Engineer: A surface of loops and strands mixes greasy side chains with charges and backbone groups that water already satisfies. How does a binder compete with that water? Our target is a fluoroacetyl-CoA-specific thioesterase-like domain-containing protein from Bacteroidota.

Target: MDSIITKGLKGEQQETVSEHSTARRYGSGNVDVYATPAMIALMETTALKSIAMYLPEGMTSVGTEVNIKHLRASAVGHHLRCESRVIEVQGRKIVFDVSVWDDELLVGHGTHTRVVVDSQKFMSQF

Starting minibinder, 81 residues: QNPEAVAFAERMKRKLSAFLRANLMNNGLSFDQAEEALQEAVNRLIEKGIEDSSDAIDIYFDVVDEWIKEHEEAEAAAAQQ

In silico complex, binder last:
Amino acid sequence: MDSIITKGLKGEQQETVSEHSTARRYGSGNVDVYATPAMIALMETTALKSIAMYLPEGMTSVGTEVNIKHLRASAVGHHLRCESRVIEVQGRKIVFDVSVWDDELLVGHGTHTRVVVDSQKFMSQF
Amino acid sequence: QNPEAVAFAERMKRKLSAFLRANLMNNGLSFDQAEEALQEAVNRLIEKGIEDSSDAIDIYFDVVDEWIKEHEEAEAAAAQQ
């Protein structure tokens, strides 16, 4: 049973494009298609959730880098599937491949970096 | 040795072992090397009398980073023969 964070650990999440996830709603464009920031949020939450159950109690991960391309517009009502895969684990740093698909069509892809932190210590610095 | 620090260090080891062992092994260390690194972290916690989880976690990651770096340097040296 794979109960630990290793290279190859996968995550998956689905999202239907809504009027709330469009570029117009996000303010990142004047069109009613899936916003790039919404895709980034989907990628980040997919990666976050894929490792959450394997982190020690009191620890979480925070995103520090997103390096992606948004390659295809998706209209409201399209069903998107995000996939993440751990490609590097080094100390606190975990790097993911992330991809978003509309059926067999690649909508976007790239890498995402998360850093493992103690939640209480992280929040105490503010 | 402070018995509270020893108990705390063993508790932190149990909490962190699976994650940190996997971390070390993803970077090329054997299971035995990973266990040795984790024991070094336990020893540092006991020696310093650490009883704060945040401080303990920092020490564990310091040890992990040191062992990965030393392993990578040894692999590079071996490749140069």
């Amino acid at each position: 049973m794979d109960s630990i964070i290793t290279k190859g650990l996968k995550g998956e999440q689905q999202e239907t494009v809504s009027e709330h996830s469009t570029a117009r709603r996000y303010g990142s464009g004047n069109v009613d298609v899936y916003a790039t920031p919404a895709m980034i949020a989907l990628m980040e939450t997919t990666a976050l959730k894929s490792i959450a159950m394997y982190l020690p109690e009191g620890m979480t991960s925070v995103g520090t880098e997103v390096n992606i391309k948004h390659l295809r517009a998706s209209a409201v009502g399209h069903h998107l599937r995000c996939e993440s895969r751990v490609i590097e684990v080094q100390g606190r740093k975990i790097v993911f491949d992330v991809s978003v698909w509309d059926d067999e069509l690649l909508v976007g892809h790239g890498t995402h970096t998360r850093v493992v932190v103690d939640s209480q210590k992280f929040m105490s610095q503010f | 040795q402070n018995p509270e620090a020893v108990a705390f260090a063993e508790r932190m080891k149990r909490k962190l072992s699976a994650f940190l062992r996997a971390n070390l092994m993803n970077n090329g260390l054997s299971f035995d090397q990973a266990e040795e690194a984790l024991q070094e972290a336990v020893n540092r916690l006991i020696e310093k009398g650490i009883e704060d989880s945040s401080d303990a976690i920092d020490i564990y990651f310091d040890v992990v980073d040191e062992w990965i770096k030393e392993h990578e340097e040894a692999e590079a040296a071996a490749a140069q023969q």

Analyst: The structures and binding effects here all come from computation rather than measurement. Each variant makes replacements in the template, meaning the best binder so far.

Engineer: Does changing isoleucine 57 to arginine and phenylalanine 61 to histidine hurt binding?

Analyst: Both sit in binder helix 3, with unknown contacts because the starting design has no reliable placement on the target. Yes, predicted binding suffers. The variant cannot be placed either, so the cause is unclear.

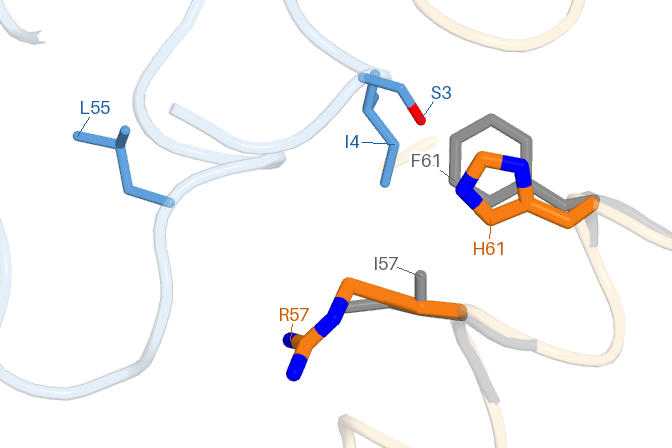
Isoleucine 57 to arginine and phenylalanine 61 to histidine near target Ser3, Ile4 and Leu55, with the old binder overlaid on the new pose (old side chains gray, new orange, target blue). In every panel, a dashed line is a polar contact in that particular model; the discussion ignores those that don't recur across predictions.

Engineer: Would alanine 18 to glycine, phenylalanine 61 to tyrosine and isoleucine 68 to methionine outperform the template?

Analyst: These span helices 1 and 3. No, the variant is predicted to underperform, again without a dependable pose. Glycine may loosen helix 1.

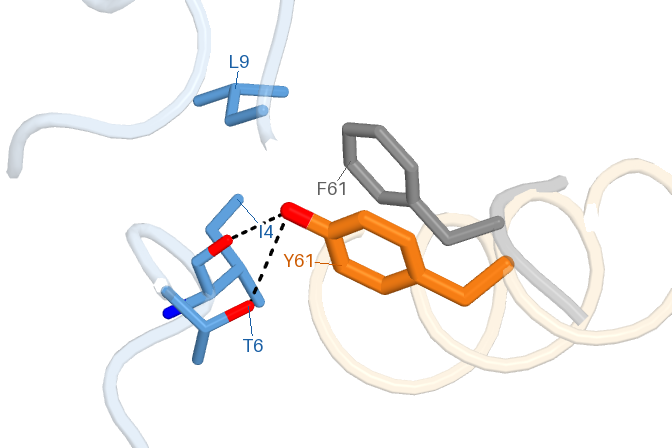
Phenylalanine 61 to tyrosine near target Ile4, Thr6 and Leu9, with the old binder overlaid on the new pose.

Engineer: What is the impact of leucine 16 to lysine, asparagine 26 to lysine and valine 64 to leucine?

Analyst: The first two lie in helix 1, the third in helix 3. Computed binding strength decreases, with no trustworthy contacts to explain it.

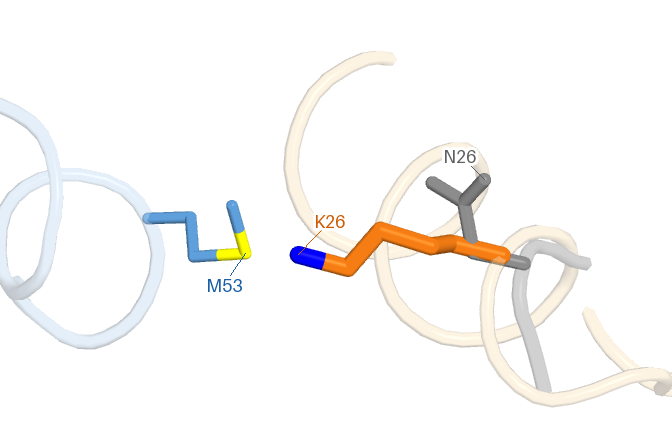
Asparagine 26 to lysine near target Met53, with the old binder overlaid on the new pose.

Engineer: With leucine 16 to tyrosine and phenylalanine 61 to methionine, should we expect improvement?

Analyst: No, expect a decline. Helix 1 gains a ring and helix 3 loses one, but the placement remains uncertain.

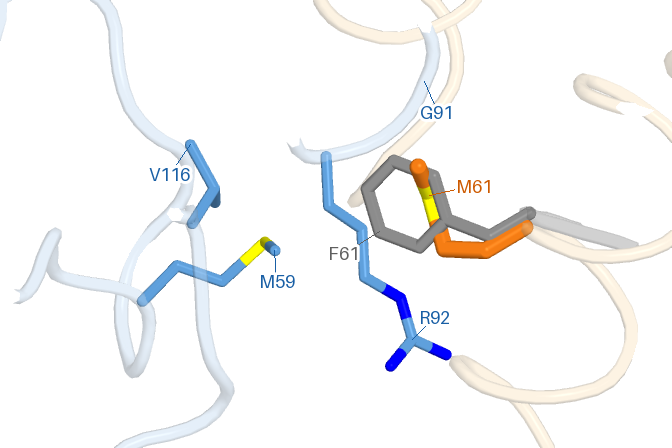
Phenylalanine 61 to methionine near target Met59, Gly91, Arg92 and Val116.

Engineer: How do lysine 15 to asparagine, serine 54 to glutamine and aspartate 65 to arginine affect the favorability of binding?

Analyst: These also alter helices 1 and 3. Predicted favorability goes down, though comparing two uncertain complexes says little about any one position.

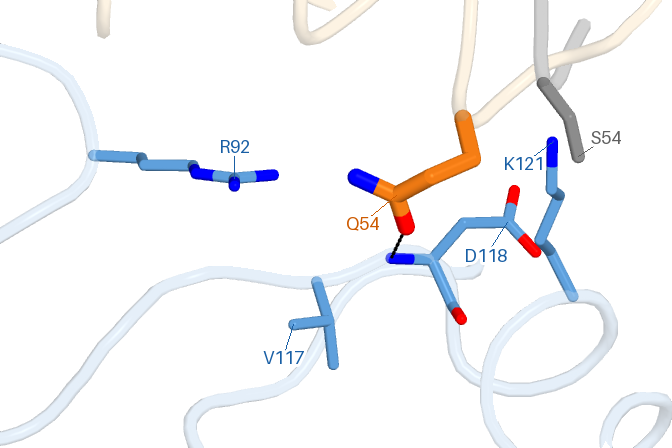
Serine 54 to glutamine near target Arg92, Val117, Asp118 and Lys121.

Engineer: Do asparagine 26 to threonine and isoleucine 57 to tyrosine hurt?

Analyst: Neither original residue has known partners. No, they help predicted binding, and this becomes the template. A credible pose emerges, with binder Thr26 against target Thr6 and Val89, hydrogen-bonding to the Lys7 backbone. Binder Tyr57 meets target Met59 and Asp118 and bonds to the Glu57 backbone. Both combine packing with a hydrogen bond, plausibly anchoring two helices, but their contributions cannot be separated.

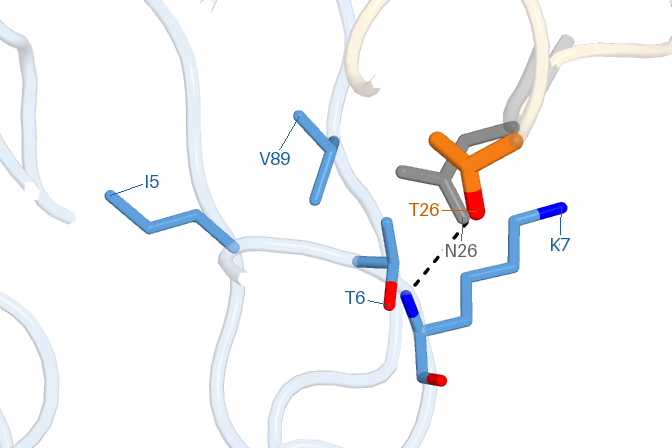
Asparagine 26 to threonine near target Ile5, Thr6, Lys7 and Val89.

Engineer: Is it correct that phenylalanine 61 to leucine with aspartate 65 to phenylalanine beats the template?

Analyst: Binder Phe61 rests on target Met59, Gly91 and Arg92, while binder Asp65 grazes that glycine. No, predicted binding is far worse, and the pose becomes unreliable. A flat ring may cover the exposed backbone at glycine better than leucine does.

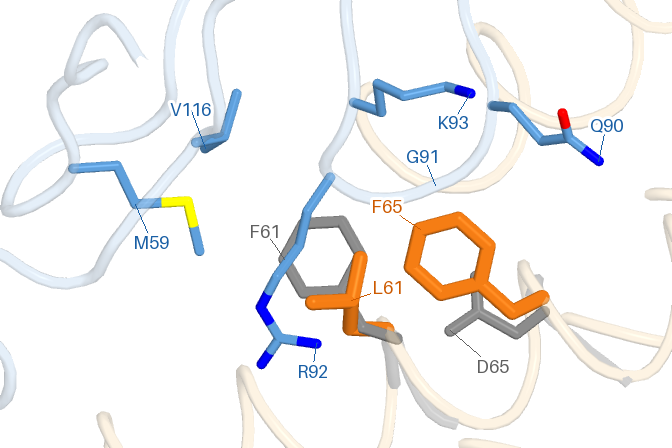
Phenylalanine 61 to leucine and aspartate 65 to phenylalanine near target Met59, Gly91 and Arg92, with the variant overlaid on the earlier pose.

Engineer: Identify the impact of phenylalanine 61 to proline, isoleucine 68 to leucine and glutamate 72 to leucine.

Analyst: Beyond that same ring, binder Ile68 leans on target Gln90, which binder Glu72 just reaches. Modelled binding strength drops sharply, leaving no clear placement. Proline probably disrupts helix 3, since it cannot donate a backbone hydrogen bond.

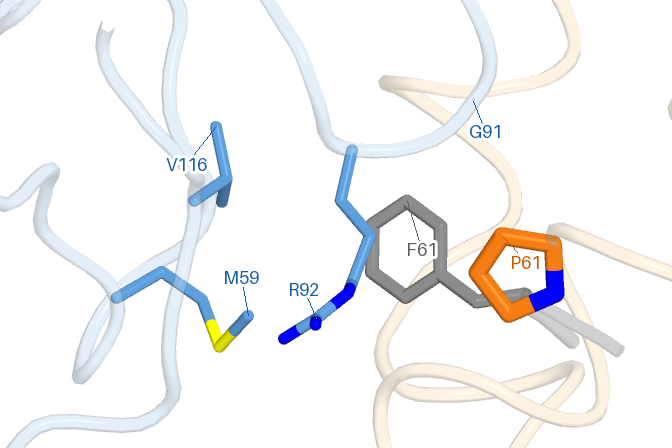
Phenylalanine 61 to proline near target Met59, Gly91, Arg92 and Val116.

Engineer: Should asparagine 27 to aspartate and aspartate 65 to glutamate improve things?

Analyst: Binder Asn27, in helix 1, hydrogen-bonds to the target's Val89 backbone; binder Asp65 skims target Gly91. No, expect a steep decline. The pose is now doubtful. If the asparagine donates to a backbone carbonyl, charged aspartate cannot take over that job.

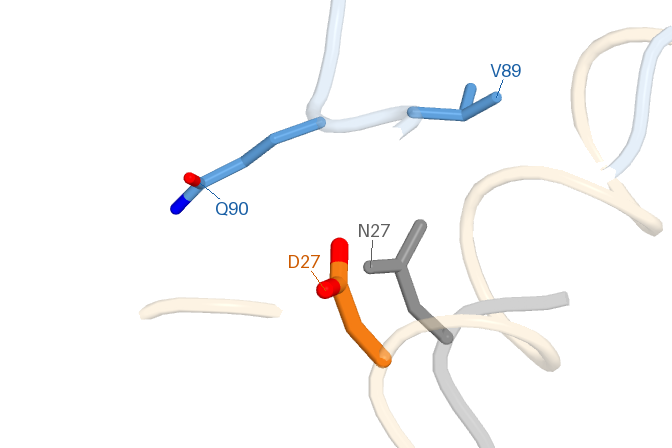
Asparagine 27 to aspartate near target Val89 and Gln90.

Engineer: How does favorability respond to alanine 22 to asparagine and asparagine 23 to serine?

Analyst: In helix 1, Ala22 brushes target Ser3, Ile5 and Thr6. Binder Asn23 fits against target Val89 and Gly91, bonding to the latter's backbone. Computed favorability falls greatly, and no convincing pose remains. Serine may be too short for that bond, and asparagine may crowd position 22.

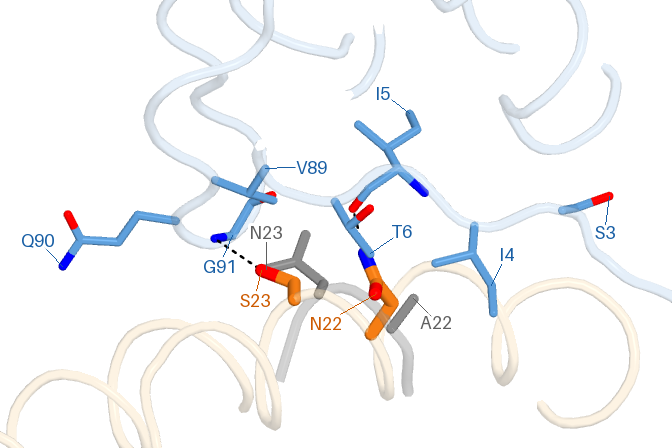
Alanine 22 to asparagine and asparagine 23 to serine near target Ile5, Thr6, Val89 and Gly91.

Engineer: Is binding hurt by aspartate 58 to leucine and glutamate 72 to phenylalanine?

Analyst: In helix 3, Asp58 forms salt bridges with target Arg92 and Lys121, and binder Glu72 grazes target Gln90. Yes, predicted binding suffers badly. The placement turns uncertain, perhaps because leucine leaves those positive charges unpartnered.

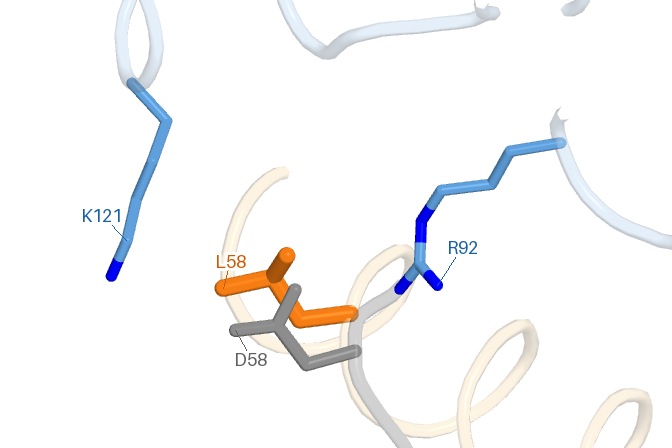
Aspartate 58 to leucine near target Arg92 and Lys121.

Engineer: Does leucine 16 to serine with glutamate 72 to arginine outperform the template?

Analyst: Binder Leu16 lies against target Pro56, while position 72 has only its glancing contact. No, it underperforms in the prediction. Binder Ser16 hardly reaches the proline, and binder Thr26 and Tyr57 lose their backbone bonds. Those losses apparently outweigh a hydrogen bond from Arg72 to target Gln90 and new packing by binder Phe19 and Tyr57.

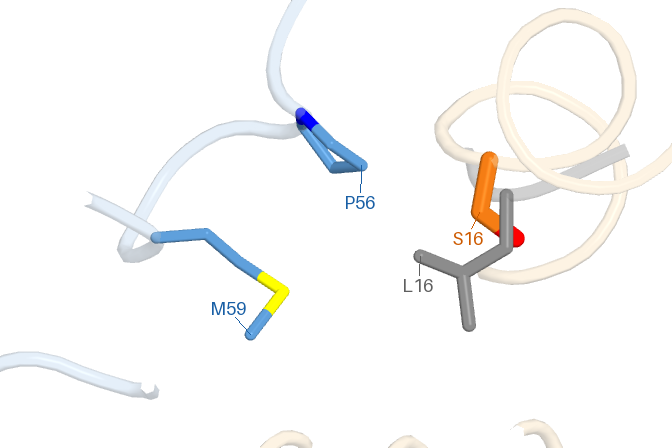
Leucine 16 to serine near target Pro56 and Met59.

Engineer: What do alanine 18 to valine and aspartate 58 to glutamate do to binding strength?

Analyst: Binder Ala18 nestles against target Asp2 and Ser3, and binder Asp58 holds its salt bridges. Predicted strength decreases greatly, with no secure pose. Glutamate keeps the charge, so reach may matter, or branched valine may fit helix 1 poorly.

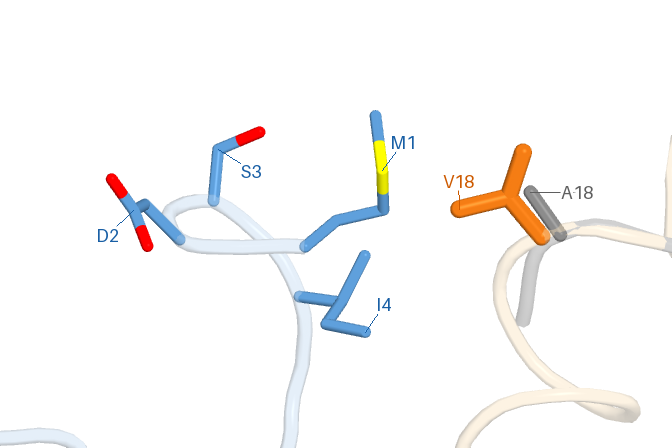
Alanine 18 to valine near target Met1, Asp2, Ser3 and Ile4.

Engineer: If we introduce asparagine 23 to methionine and serine 54 to tyrosine, should the binder improve?

Analyst: Binder Asn23 bonds to target Gly91, and Ser54 in helix 3 contacts target Lys121. No, expect a large decline. The binder has no settled position. Methionine lacks the hydrogen-bonding amide, and tyrosine may be too bulky.

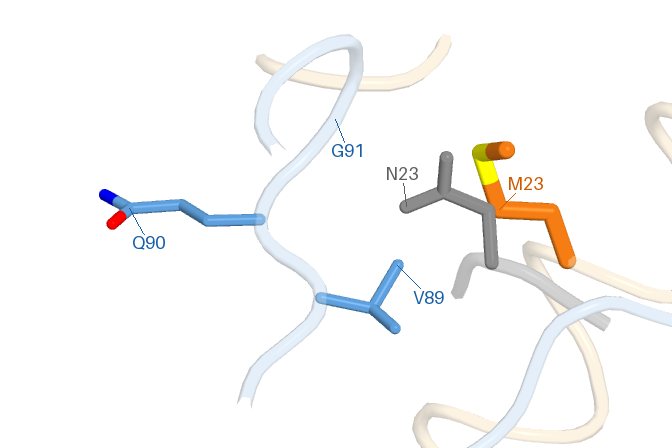
Asparagine 23 to methionine near target Val89, Gln90 and Gly91.

Engineer: How is favorability affected by leucine 16 to tyrosine, phenylalanine 31 to glutamate and valine 42 to alanine?

Analyst: Binder Leu16 touches target Pro56; the other two, in helix 2, make no lasting target contact. Predicted favorability rises greatly, making this the template. Binder Tyr16 spans target Pro56 and Met59, while Glu31 and Ala42 stay off the interface. Binder Tyr57 adds a bond to the target's Val116 backbone and packing against Val117 and Lys121, as binder Ala18 and Phe19 release contacts near the target's N-terminus.

The broader ring may seat the binder better. However, Tyr16 also appears in the earlier losing variant with Met61, so any benefit probably depends on context, and the helix 2 replacements may contribute.

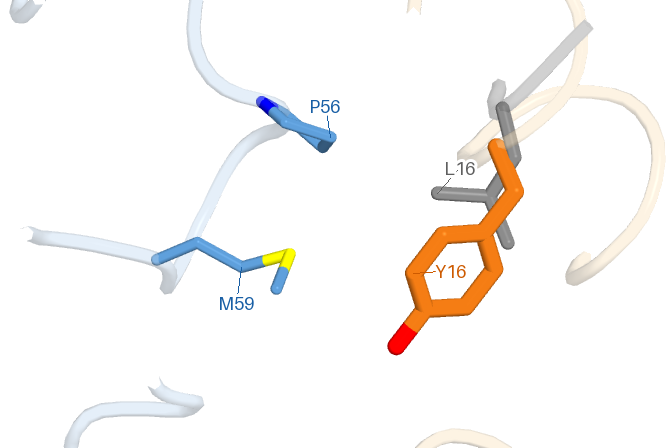
Leucine 16 to tyrosine near target Pro56 and Met59.

Engineer: Do serine 54 to threonine and aspartate 58 to methionine hurt?

Analyst: Both original residues now engage target Lys121, through a hydrogen bond and a salt bridge respectively. Yes, modelled binding is far weaker, and the pose is unresolved. Losing the charge pair is a likely cause, though threonine's added methyl could also interfere.

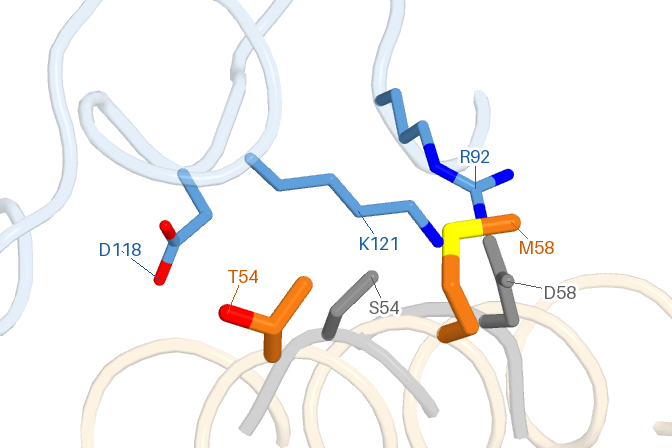
Serine 54 to threonine and aspartate 58 to methionine near target Arg92, Asp118 and Lys121.

Engineer: Is it correct that leucine 20 to isoleucine with isoleucine 68 to methionine outperforms the template?

Analyst: Leu20 in helix 1 has no persistent target partner, and binder Ile68 rests on target Gln90. Correct, predicted binding improves, and both replacements are kept. Binder Ile20 stays off the target, and Met68 only brushes that glutamine. Binder Thr26 regains its bond to target Lys7, but binder Phe61 leaves target Met59, and binder Asp65 loses a salt bridge to target Arg92. These contacts do not readily explain the gain.

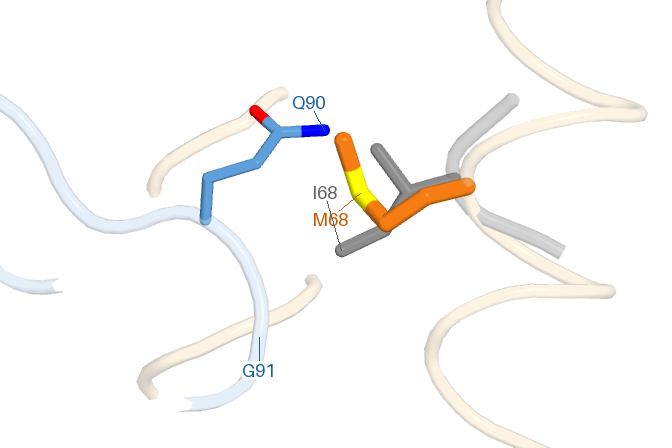
Isoleucine 68 to methionine near target Gln90 and Gly91.

Engineer: Which design is best overall?

Analyst: That last variant, which has a confidently modelled interface and is predicted to bind far better than the start. It carries Tyr16, Ile20, Thr26, Glu31, Ala42, Tyr57 and Met68.

Final sequence: QNPEAVAFAERMKRKYSAFIRANLMTNGLSEDQAEEALQEAANRLIEKGIEDSSDAYDIYFDVVDEWMKEHEEAEAAAAQQ

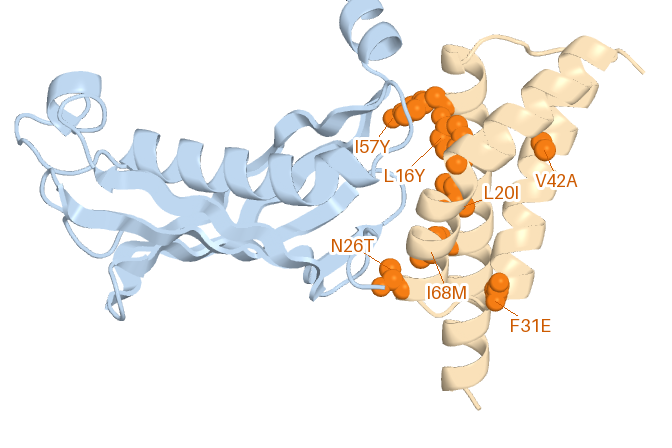
The final complex, with the target pale blue, the binder pale orange and side chains that differ from the start as orange spheres.

Engineer: What does this target want from a binder?

Analyst: The predictions favor aromatic packing from helices 1 and 3. Binder Tyr16 covers target Pro56 and Met59, Phe19 meets target Ile5, Leu55, Pro56 and Val116, and Phe61 lies over target Gly91 and Arg92. Binder Tyr57 packs broadly while bonding to the target's Val116 backbone.

They also favor polar residues that engage exposed backbone: binder Lys15, Asn23, Thr26 and Asn27 bond to target Glu57, Gly91, Lys7 and Val89, respectively. A small Ser54 and an acidic Asp58 on the binder suit target Lys121.

They disfavor losing the amides at 23 and 27, replacing Asp58 or Phe61, shrinking position 16, or putting proline in helix 3. Because every variant combines replacements, each of these preferences remains an inference.